Biochemist: The target is superoxide dismutase: MAETKLYVLEKLPYDLSALAPAISEQQLTLHYTKHHQAYVTGANAILEKLAKARRENTDLDMKATLKELSFHVGGYRLHALFWENLAPAGNGGGGEPQGALLKAINAEFGSSARFKKEFTQAALSTEGSGWAVLTYCMKTNRLLIMQIEKHNVNVIPGYRILMALDVWEHAYYLDYKNDRAKFIESFWTIVNWDEVNRRLVSHLKP

The starting nanobody, numbered sequentially, is: DVQLQESGGGLVQAGGSLRLSCAASGSTSGISIKGWWRQAPGKEREFVARIWSDGSADLADSVKGRFTISIDSAENTLALQMNRLKPEDTAVYYCFAYKGVYYWGQGTQVTVSS

Here is the predicted structure of the unmutated complex.
């Protein structure tokens, strides 16, 4: 029998202090080492539970099990994407979209400025715990902004996440308290547009 | 367009004080964040301080309690008051303004000698 394949918390692409002041060292430390790690641990516990049931040919409450798996795997993957599409302000972070990404943004939204306005509004208006994301689908050849609830609700099939912004209160409350708008304004100063473009290019077909 | 010009840099002994100013010209309405970054020789740029349009400010841990960022409303200029300077504060200091994109000044040298 194959060993159970488990998730591993990936290393951050930068030091814990590197995103300040947009995300403080304290905020990034807690968010990465506690919240993100907890999603990895929770996902792996469920994967082990599934593997055990398969070895022993026993039943699980699949509705409850898959609901929790979706939540934890979603949390794991969204946080990993989030860290990767950030970089230190003025050193890979901030600026404007370029290249294929800029062309796609212009085609879908009309301009980079219009895209940023719509994405900002989506992030501001996300109810409760959730994410604002930019996505792309090769089949439809278009970009969509989505509001993901929790980590796993309102995901559109076939649309791959290019850029994620965590707007759960745990993502910003230490630094910004209730002022989500300041967090979002600061997010734009640390977006790694090169990574967002690389994700898009990886999905394009000739 | 926004143009930024720093002034007030120079040589100062450790423990001394220096005040930097940043004048903004051009299309300055709608600037949401102003501030300072610095770059020491052979190092990456590092955040120093920022001030939001509502007057609230954030400072880097390395300068808290020593530096103060402010807006001179009479002159409409950004200022950075630097007290109890250390040799580690030696750098080129860049003023910035954010209005949908970043605008940077050309920088002013601050040198702190022992």
């Amino acid at each position: 029998m194959a060993e159970t394949k488990l998730y591993v918390l990936e290393k951050l692409p930068y030091d814990l202090s590197a995103l300040a002041p947009a995300i403080s060292e304290q905020q990034l430390t807690l968010h990465y080492t506690k919240h993100h790690q907890a999603y990895v641990t929770g996902a792996n516990a469920i994967l082990e539970k599934l593997a055990k049931a398969r070895r022993e040919n026993t039943d699980l409450d699949m509705k409850a099990t898959l609901k929790e798996l979706s939540f934890h795997v979603g949390g794991y993957r969204l946080h990993a994407l989030f860290w990767e599409n950030l970089a230190p302000a003025g050193n890979g972070g901030g600026g404007e979209p370029q290249g294929a990404l800029l062309k796609a943004i212009n085609a879908e939204f009309g301009s980079s400025a219009r895209f940023k306005k719509e994405f900002t509004q989506a992030a501001l208006s996300t109810e409760g715990s959730g994410w604002a994301v930019l996505t792309y689908c090769m089949k439809t050849n278009r970009l969509l902004i989505m509001q993901i609830e929790k980590h796993n609700v309102n995901v559109i099939p076939g649309y791959r996440i290019l850029m994620a912004l965590d707007v759960w209160e745990h993502a910003y409350y230490l630094d910004y308290k209730n002022d989500r708008a300041k967090f979002i304004e600061s997010f734009w100063t640390i977006v790694n547009w090169d990574e967002v473009n690389r994700r898009l290019v990886s999905h394009l077909k000739p | 367009d926004v143009q930024l010009q720093e002034s007030g840099g120079g040589l100062v002994q450790a423990g001394g004080s220096l005040r930097l100013s940043c004048a903004a010209s051009g299309s300055t309405s709608g600037i949401s964040i102003k501030g300072w970054w610095r770059q020491a020789p052979g190092k990456e740029r590092e955040f120093v301080a920022r001030i939001w349009s509502d007057g609230s400010a954030d400072l880097a841990d390395s300068v808290k309690g020593r530096f103060t960022i402010s807006i001179d409303s009479a002159e409409n200029t950004l200022a950075l008051q630097m007290n109890r300077l250390k040799p580690e504060d030696t750098a080129v200091y860049y003023c910035f303004a954010y209005k949908g994109v970043y605008y940077w000044g050309q920088g002013t040298q601050v040198t702190v000698s022992s």

Structural biologist: All structures and binding effects here are computed estimates, untested by experiment.

Biochemist: The first candidate is Y98H/Y102W, in CDR3. Our Tyr98 grazes the target's Lys116, Glu185 and Trp188, and our Tyr102 rests on its Thr189. Would it bind more weakly than the starting baseline, or more strongly?

Structural biologist: More weakly, the prediction says. No reliable pose emerges, so contacts cannot explain why.

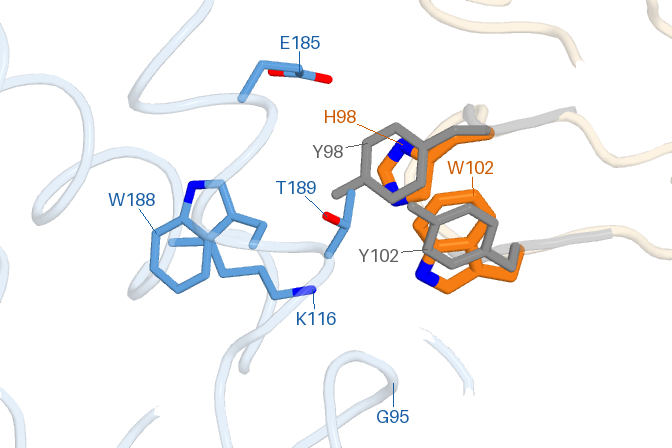
Y98H/Y102W overlaid on the baseline pose near Lys116, Glu185, Trp188 and Thr189, with old side chains gray, new ones orange and target residues blue. Throughout, dashed lines are the polar contacts of just the one model drawn; only those that persist from model to model count as bonds in the text.

Biochemist: In CDR2, Arg50 lies against the target's Pro21 and hydrogen-bonds to that backbone, Tyr176 and Ser186. In CDR3, Val101 touches the target's Glu96. Would R50K/V101L strengthen the grip?

Structural biologist: No, the predicted grip is far weaker, and the placement uncertain. Lysine keeps the charge but probably cannot bridge three partners as arginine's branched tip does, though the leucine could also contribute.

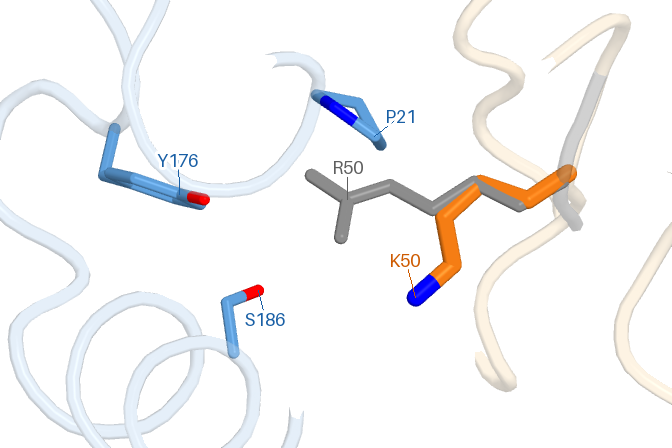
R50K overlaid on the baseline pose beside the target's Pro21, Tyr176 and Ser186.

Biochemist: R50S/Y102S changes that same arginine and the ring on the target's Thr189. Does it cost us anything?

Structural biologist: Yes, a great deal of predicted binding, with no convincing pose. Serines are presumably too short to reach either patch.

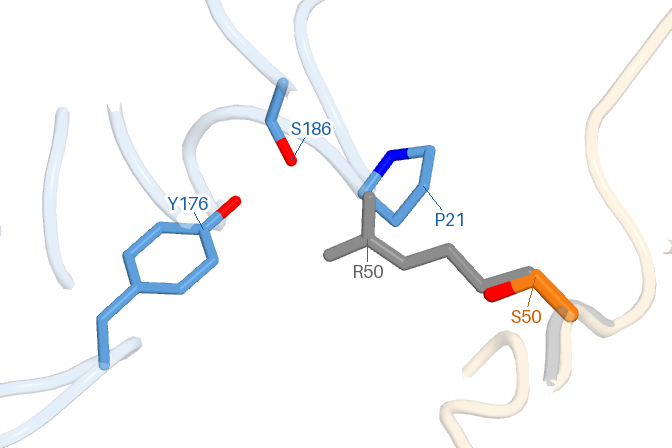
R50S overlaid on the baseline pose near the target's Pro21, Tyr176 and Ser186.

Biochemist: In CDR1, Ser32 hydrogen-bonds to the target's Glu185, while our Val101 meets its Glu96. Is S32T/V101H predicted to be the better binder?

Structural biologist: No, it is predicted comparable, so the baseline stays. Thr32 keeps the bond and adds packing on that glutamate; His101 both touches and hydrogen-bonds to the other. Perhaps these bonds merely substitute for bonds to water.

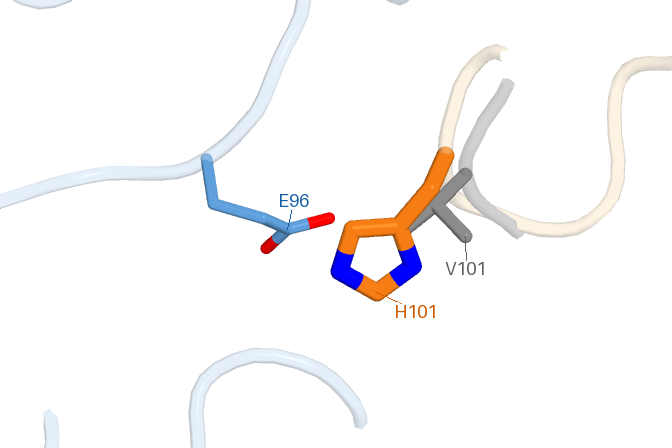
V101H beside the target's Glu96.

Biochemist: Y98F/Y102F returns to our tyrosines, one loosely by the target's Trp188, the other on its Thr189. Which binds more strongly, candidate or baseline?

Structural biologist: The candidate appears far stronger in the prediction and becomes the baseline. Phe98 packs against the target's Trp188 and Thr189, and Phe102 covers its Ala89, Gly90 and Thr189. Without hydroxyls that prefer water, the rings may settle more closely onto this largely nonpolar patch. The credit belongs to the pair.

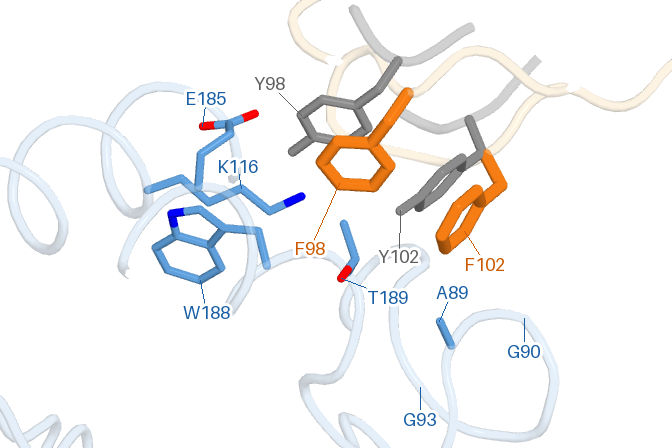
Y98F/Y102F among the target's Ala89, Gly90, Trp188 and Thr189.

Biochemist: Our Ser32 now both touches and bonds to the target's Glu185, and our Arg50 still holds its Pro21, Tyr176 and Ser186. Would S32H/R50S bind more weakly or more strongly?

Structural biologist: Far more weakly, by prediction, with no dependable pose. Losing arginine's hydrogen bonds is the likely cause, although the bulkier His32 may share the blame.

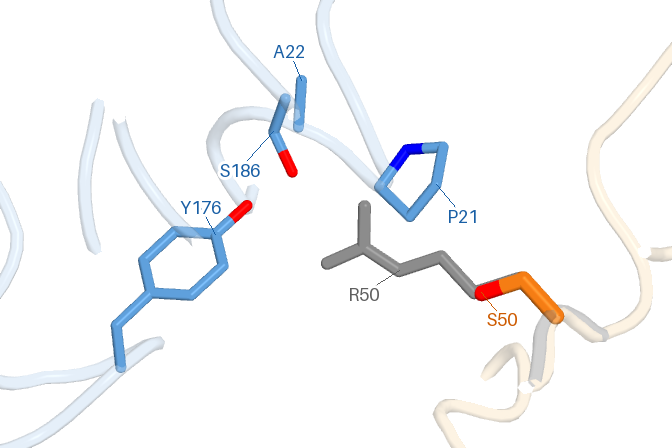
R50S overlaid on the baseline pose by the target's Pro21, Ala22, Tyr176 and Ser186.

Biochemist: Ile33, in CDR1, leans on the target's Glu185, and our Phe102 covers its Ala89, Gly90 and Thr189. Would I33Y/F102I tighten the hold?

Structural biologist: No, the modelled hold is much weaker and the pose unresolved. Tyrosine may crowd the glutamate, or branched isoleucine may make a poor substitute for a flat ring.

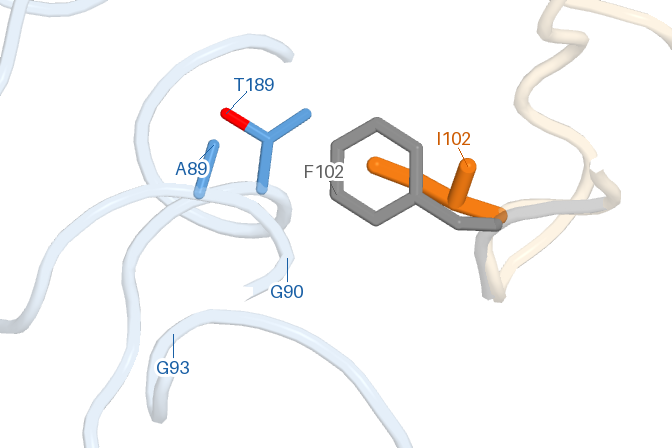
F102I overlaid on the baseline pose near the target's Ala89, Gly90 and Thr189.

Biochemist: R50D/W52D replaces our bridging arginine and the CDR2 tryptophan lying on the target's Lys182 and Glu185. Is there a cost?

Structural biologist: Yes, predicted binding drops steeply, and no clear pose remains. Aspartates offer little reach or packing surface, and one could be repelled by the target's Glu185.

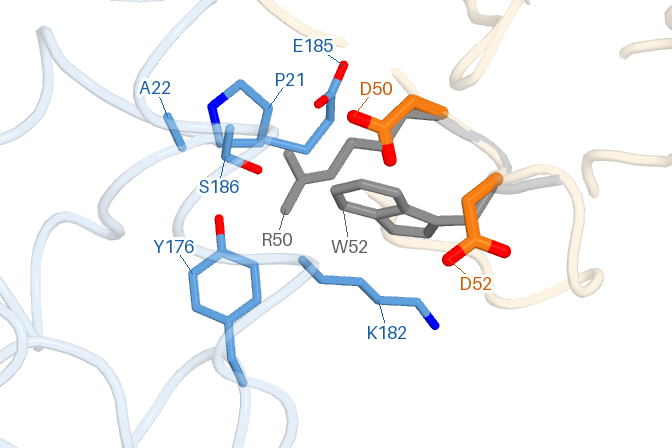
R50D/W52D overlaid on the baseline pose near the target's Pro21, Tyr176, Lys182 and Glu185.

Biochemist: W52F/G100N changes that tryptophan and CDR3's Gly100, whose backbone bonds to the target's Lys116. Is this predicted to be the better binder?

Structural biologist: Yes, predicted better, and it is the new baseline. Phe52 keeps the tryptophan's contacts. Asn100 hydrogen-bonds to the target's Glu96 and Lys116, rests against Glu96, and pairs backbones with Gly95. Our Ser53 gains bonds to the target's Glu185 and our Phe98 reaches its Gly94, while our Ser32 loses its bond, Trp37 leaves the target's Ala89 and Val101 leaves its Glu96. The added polar contacts plausibly outweigh the losses, but neither replacement is tested alone.

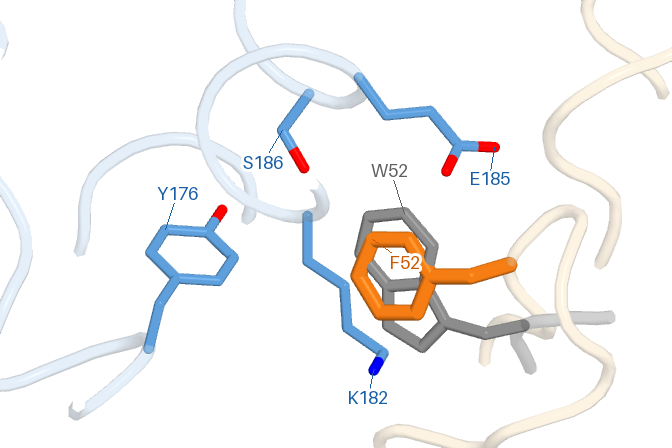
W52F beside the target's Tyr176, Lys182 and Glu185.

Biochemist: Our Val101 now touches the target's Gly95, with our Phe102 still over its Ala89, Gly90 and Thr189. How does V101L/F102V rank against the baseline?

Structural biologist: The baseline is predicted to bind far more strongly, and the candidate has no trustworthy pose. Valine probably covers too little of the ring's patch, though Leu101 is not cleared.

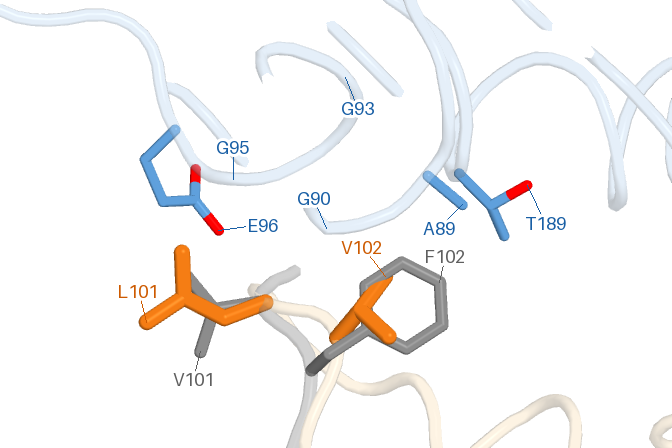
V101L/F102V near the target's Ala89, Gly90, Gly95 and Thr189.

Biochemist: In CDR2, Ser53 bonds to the target's Glu185 through backbone and side chain, and Ser56 bonds to its Lys182. Would S53G/S56P be weaker or stronger?

Structural biologist: Much weaker, the models suggest, with no settled placement. Both hydroxyls disappear, and flexible glycine together with rigid proline may reshape the loop.

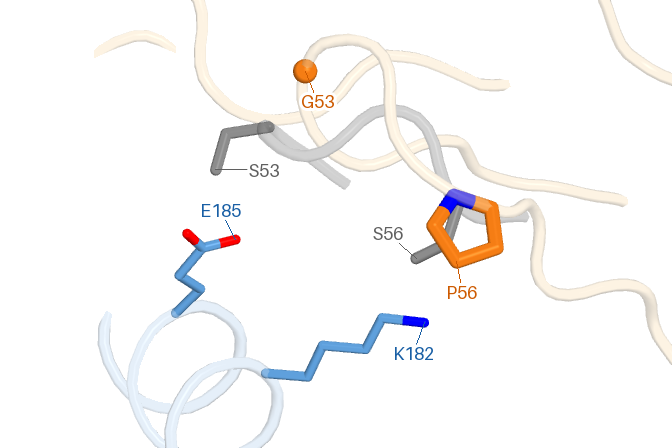
S53G/S56P beside the target's Lys182 and Glu185.

Biochemist: I33G/F102W alters our isoleucine on the target's Glu185 and our ring on its Ala89, Gly90 and Thr189. Would that strengthen the grip?

Structural biologist: No, the computed grip weakens greatly. Yet Trp102 keeps those contacts and adds hydrogen bonds to the target's Gly93 backbone and Thr189, while our Phe52 reaches its Tyr176. Gly33 makes no lasting contact. Losing isoleucine's packing or its support of CDR1 may outweigh the gains, or tryptophan may carry a hidden cost.

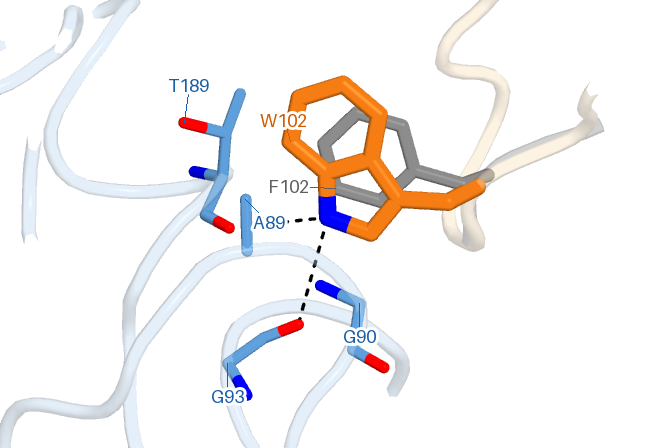
F102W against the target's Ala89, Gly90, Gly93 and Thr189.

Biochemist: Our Phe52 lies on the target's Lys182 and Glu185. Asp54, also in CDR2, forms a salt bridge with that lysine, close to the target's like-charged Asp179. Does F52W/D54S cost anything?

Structural biologist: Yes, much of the expected binding, and the pose becomes doubtful. Earlier baselines accommodate Trp52, so I suspect the missing salt bridge, though tryptophan may suit the current interface less well.

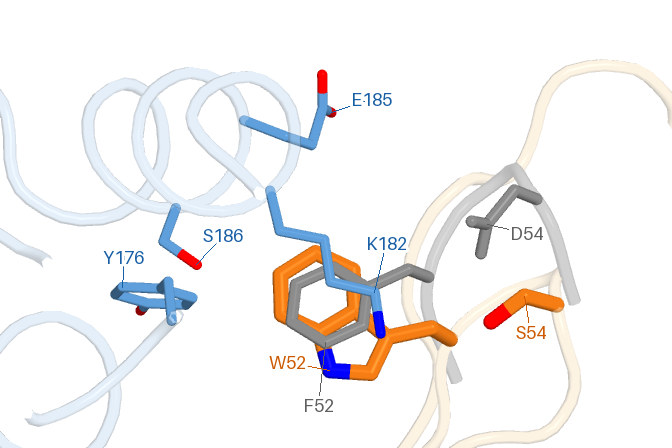
F52W/D54S near the target's Tyr176, Lys182 and Glu185.

Biochemist: F52D/F102N replaces our rings on the target's Lys182 and Glu185 and on its Ala89, Gly90 and Thr189. Is it predicted to bind better?

Structural biologist: No, predicted far worse, without a credible pose. Small polar side chains probably cannot supply the broad packing at these two sites.

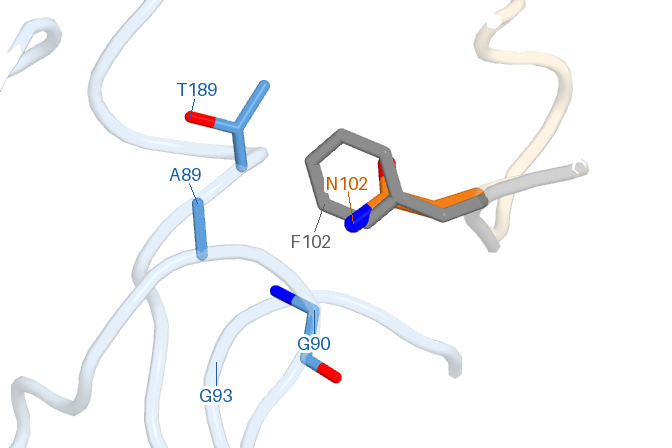
F102N overlaid on the baseline pose by the target's Ala89, Gly90 and Thr189.

Biochemist: D54N/F98H changes our salt bridge partner for the target's Lys182, and our ring on its Gly94, Trp188 and Thr189. Which ranks higher, candidate or baseline?

Structural biologist: The baseline, by a wide predicted margin. Asn54 only brushes the target's Asp179 and Lys182, and His98 keeps Trp188 and Thr189 but loses Gly94. Neutralizing our aspartate removes an attraction along with a repulsion, and histidine is more polar than phenylalanine. Either could explain the drop.

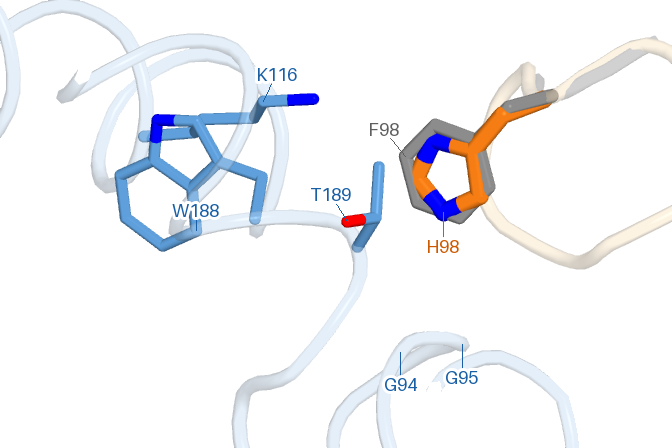
F98H beside the target's Gly94, Trp188 and Thr189.

Biochemist: Our Phe52 and Ser56 both meet the target's Lys182, by packing and hydrogen bonding respectively. Would F52L/S56A bind more weakly or more strongly?

Structural biologist: Far more weakly, as modelled, and no pose is secure. Alanine cannot make that side-chain bond, and leucine may lack the flat face this site seems to prefer.

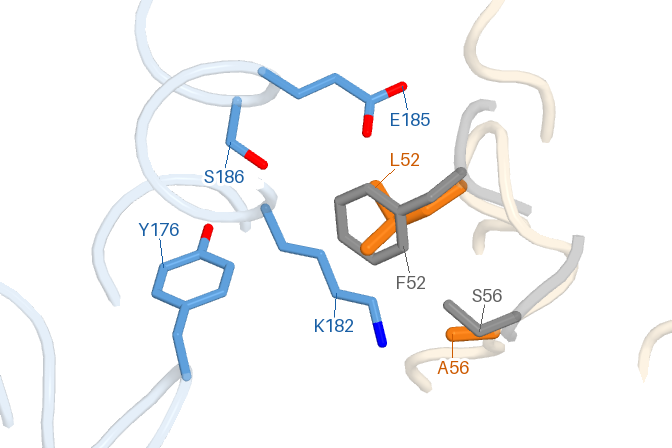
F52L/S56A near the target's Tyr176, Lys182 and Glu185.

Biochemist: Asp58, in CDR2, has no consistent target contact, and our Val101 touches the target's Gly95. Would D58H/V101R strengthen the hold?

Structural biologist: Yes, predicted binding strengthens, and both replacements carry forward. His58 just skims the target's Pro21, Arg101 rests on its Gly95, and our Asn100 loses the bond to its Lys116. These contacts do not explain the gain. A more positive binder might suit the target's nearby Glu96, but no new salt bridge appears.

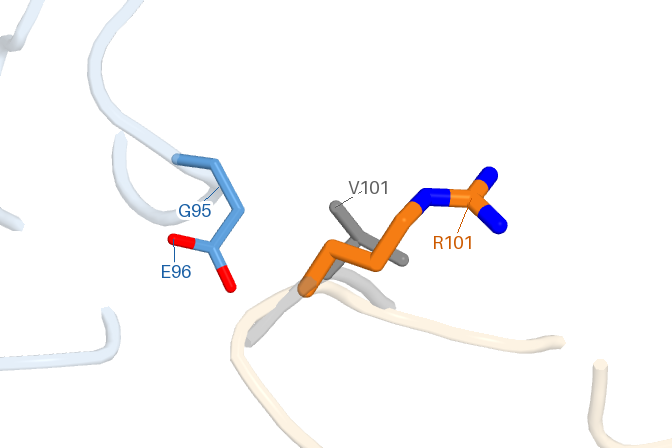
V101R near the target's Gly95 and Glu96.

Biochemist: Which design is best overall?

Structural biologist: That last candidate, carrying W52F/D58H/Y98F/G100N/V101R/Y102F. It has a confidently modelled interface and is predicted to bind far better than the start.

Its sequence is: DVQLQESGGGLVQAGGSLRLSCAASGSTSGISIKGWWRQAPGKEREFVARIFSDGSAHLADSVKGRFTISIDSAENTLALQMNRLKPEDTAVYYCFAFKNRFYWGQGTQVTVSS

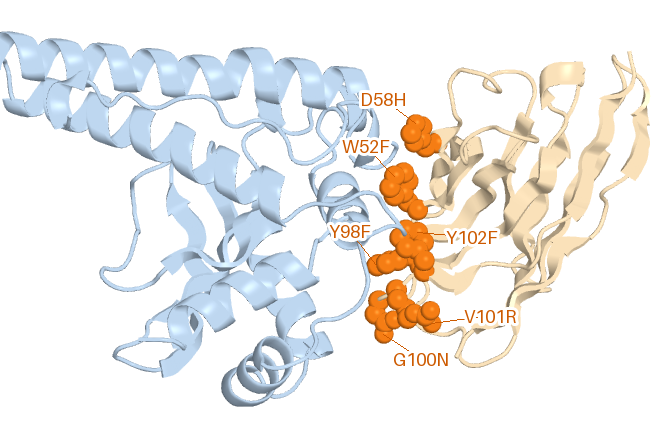
The final complex, with the target pale blue, the binder pale orange and the replaced side chains as orange spheres.

Biochemist: What does this target want from a binder?

Structural biologist: The predictions favor three anchoring regions, with the caveat that replacements always come in pairs. First, our Arg50 links the target's Pro21, Tyr176 and Ser186, with framework Trp37 and Phe47 also against that proline.

Second, the target's Lys182 and Glu185 favor an aromatic ring at binder position 52, a negative charge at 54, hydrogen-bonding serines at 53 and 56, and isoleucine's moderate bulk at 33.

Third, phenylalanines at binder positions 98 and 102 cover the target's Trp188, Thr189, Ala89 and neighboring glycines, while our Asn100 bonds to its Glu96. Position 101 is more permissive, accommodating valine, histidine or arginine.

The predictions argue against replacing Arg50, even with lysine, neutralizing Asp54, removing the hydroxyls at 53 and 56, or exchanging the rings at 52 and 102 for aliphatic or small polar side chains.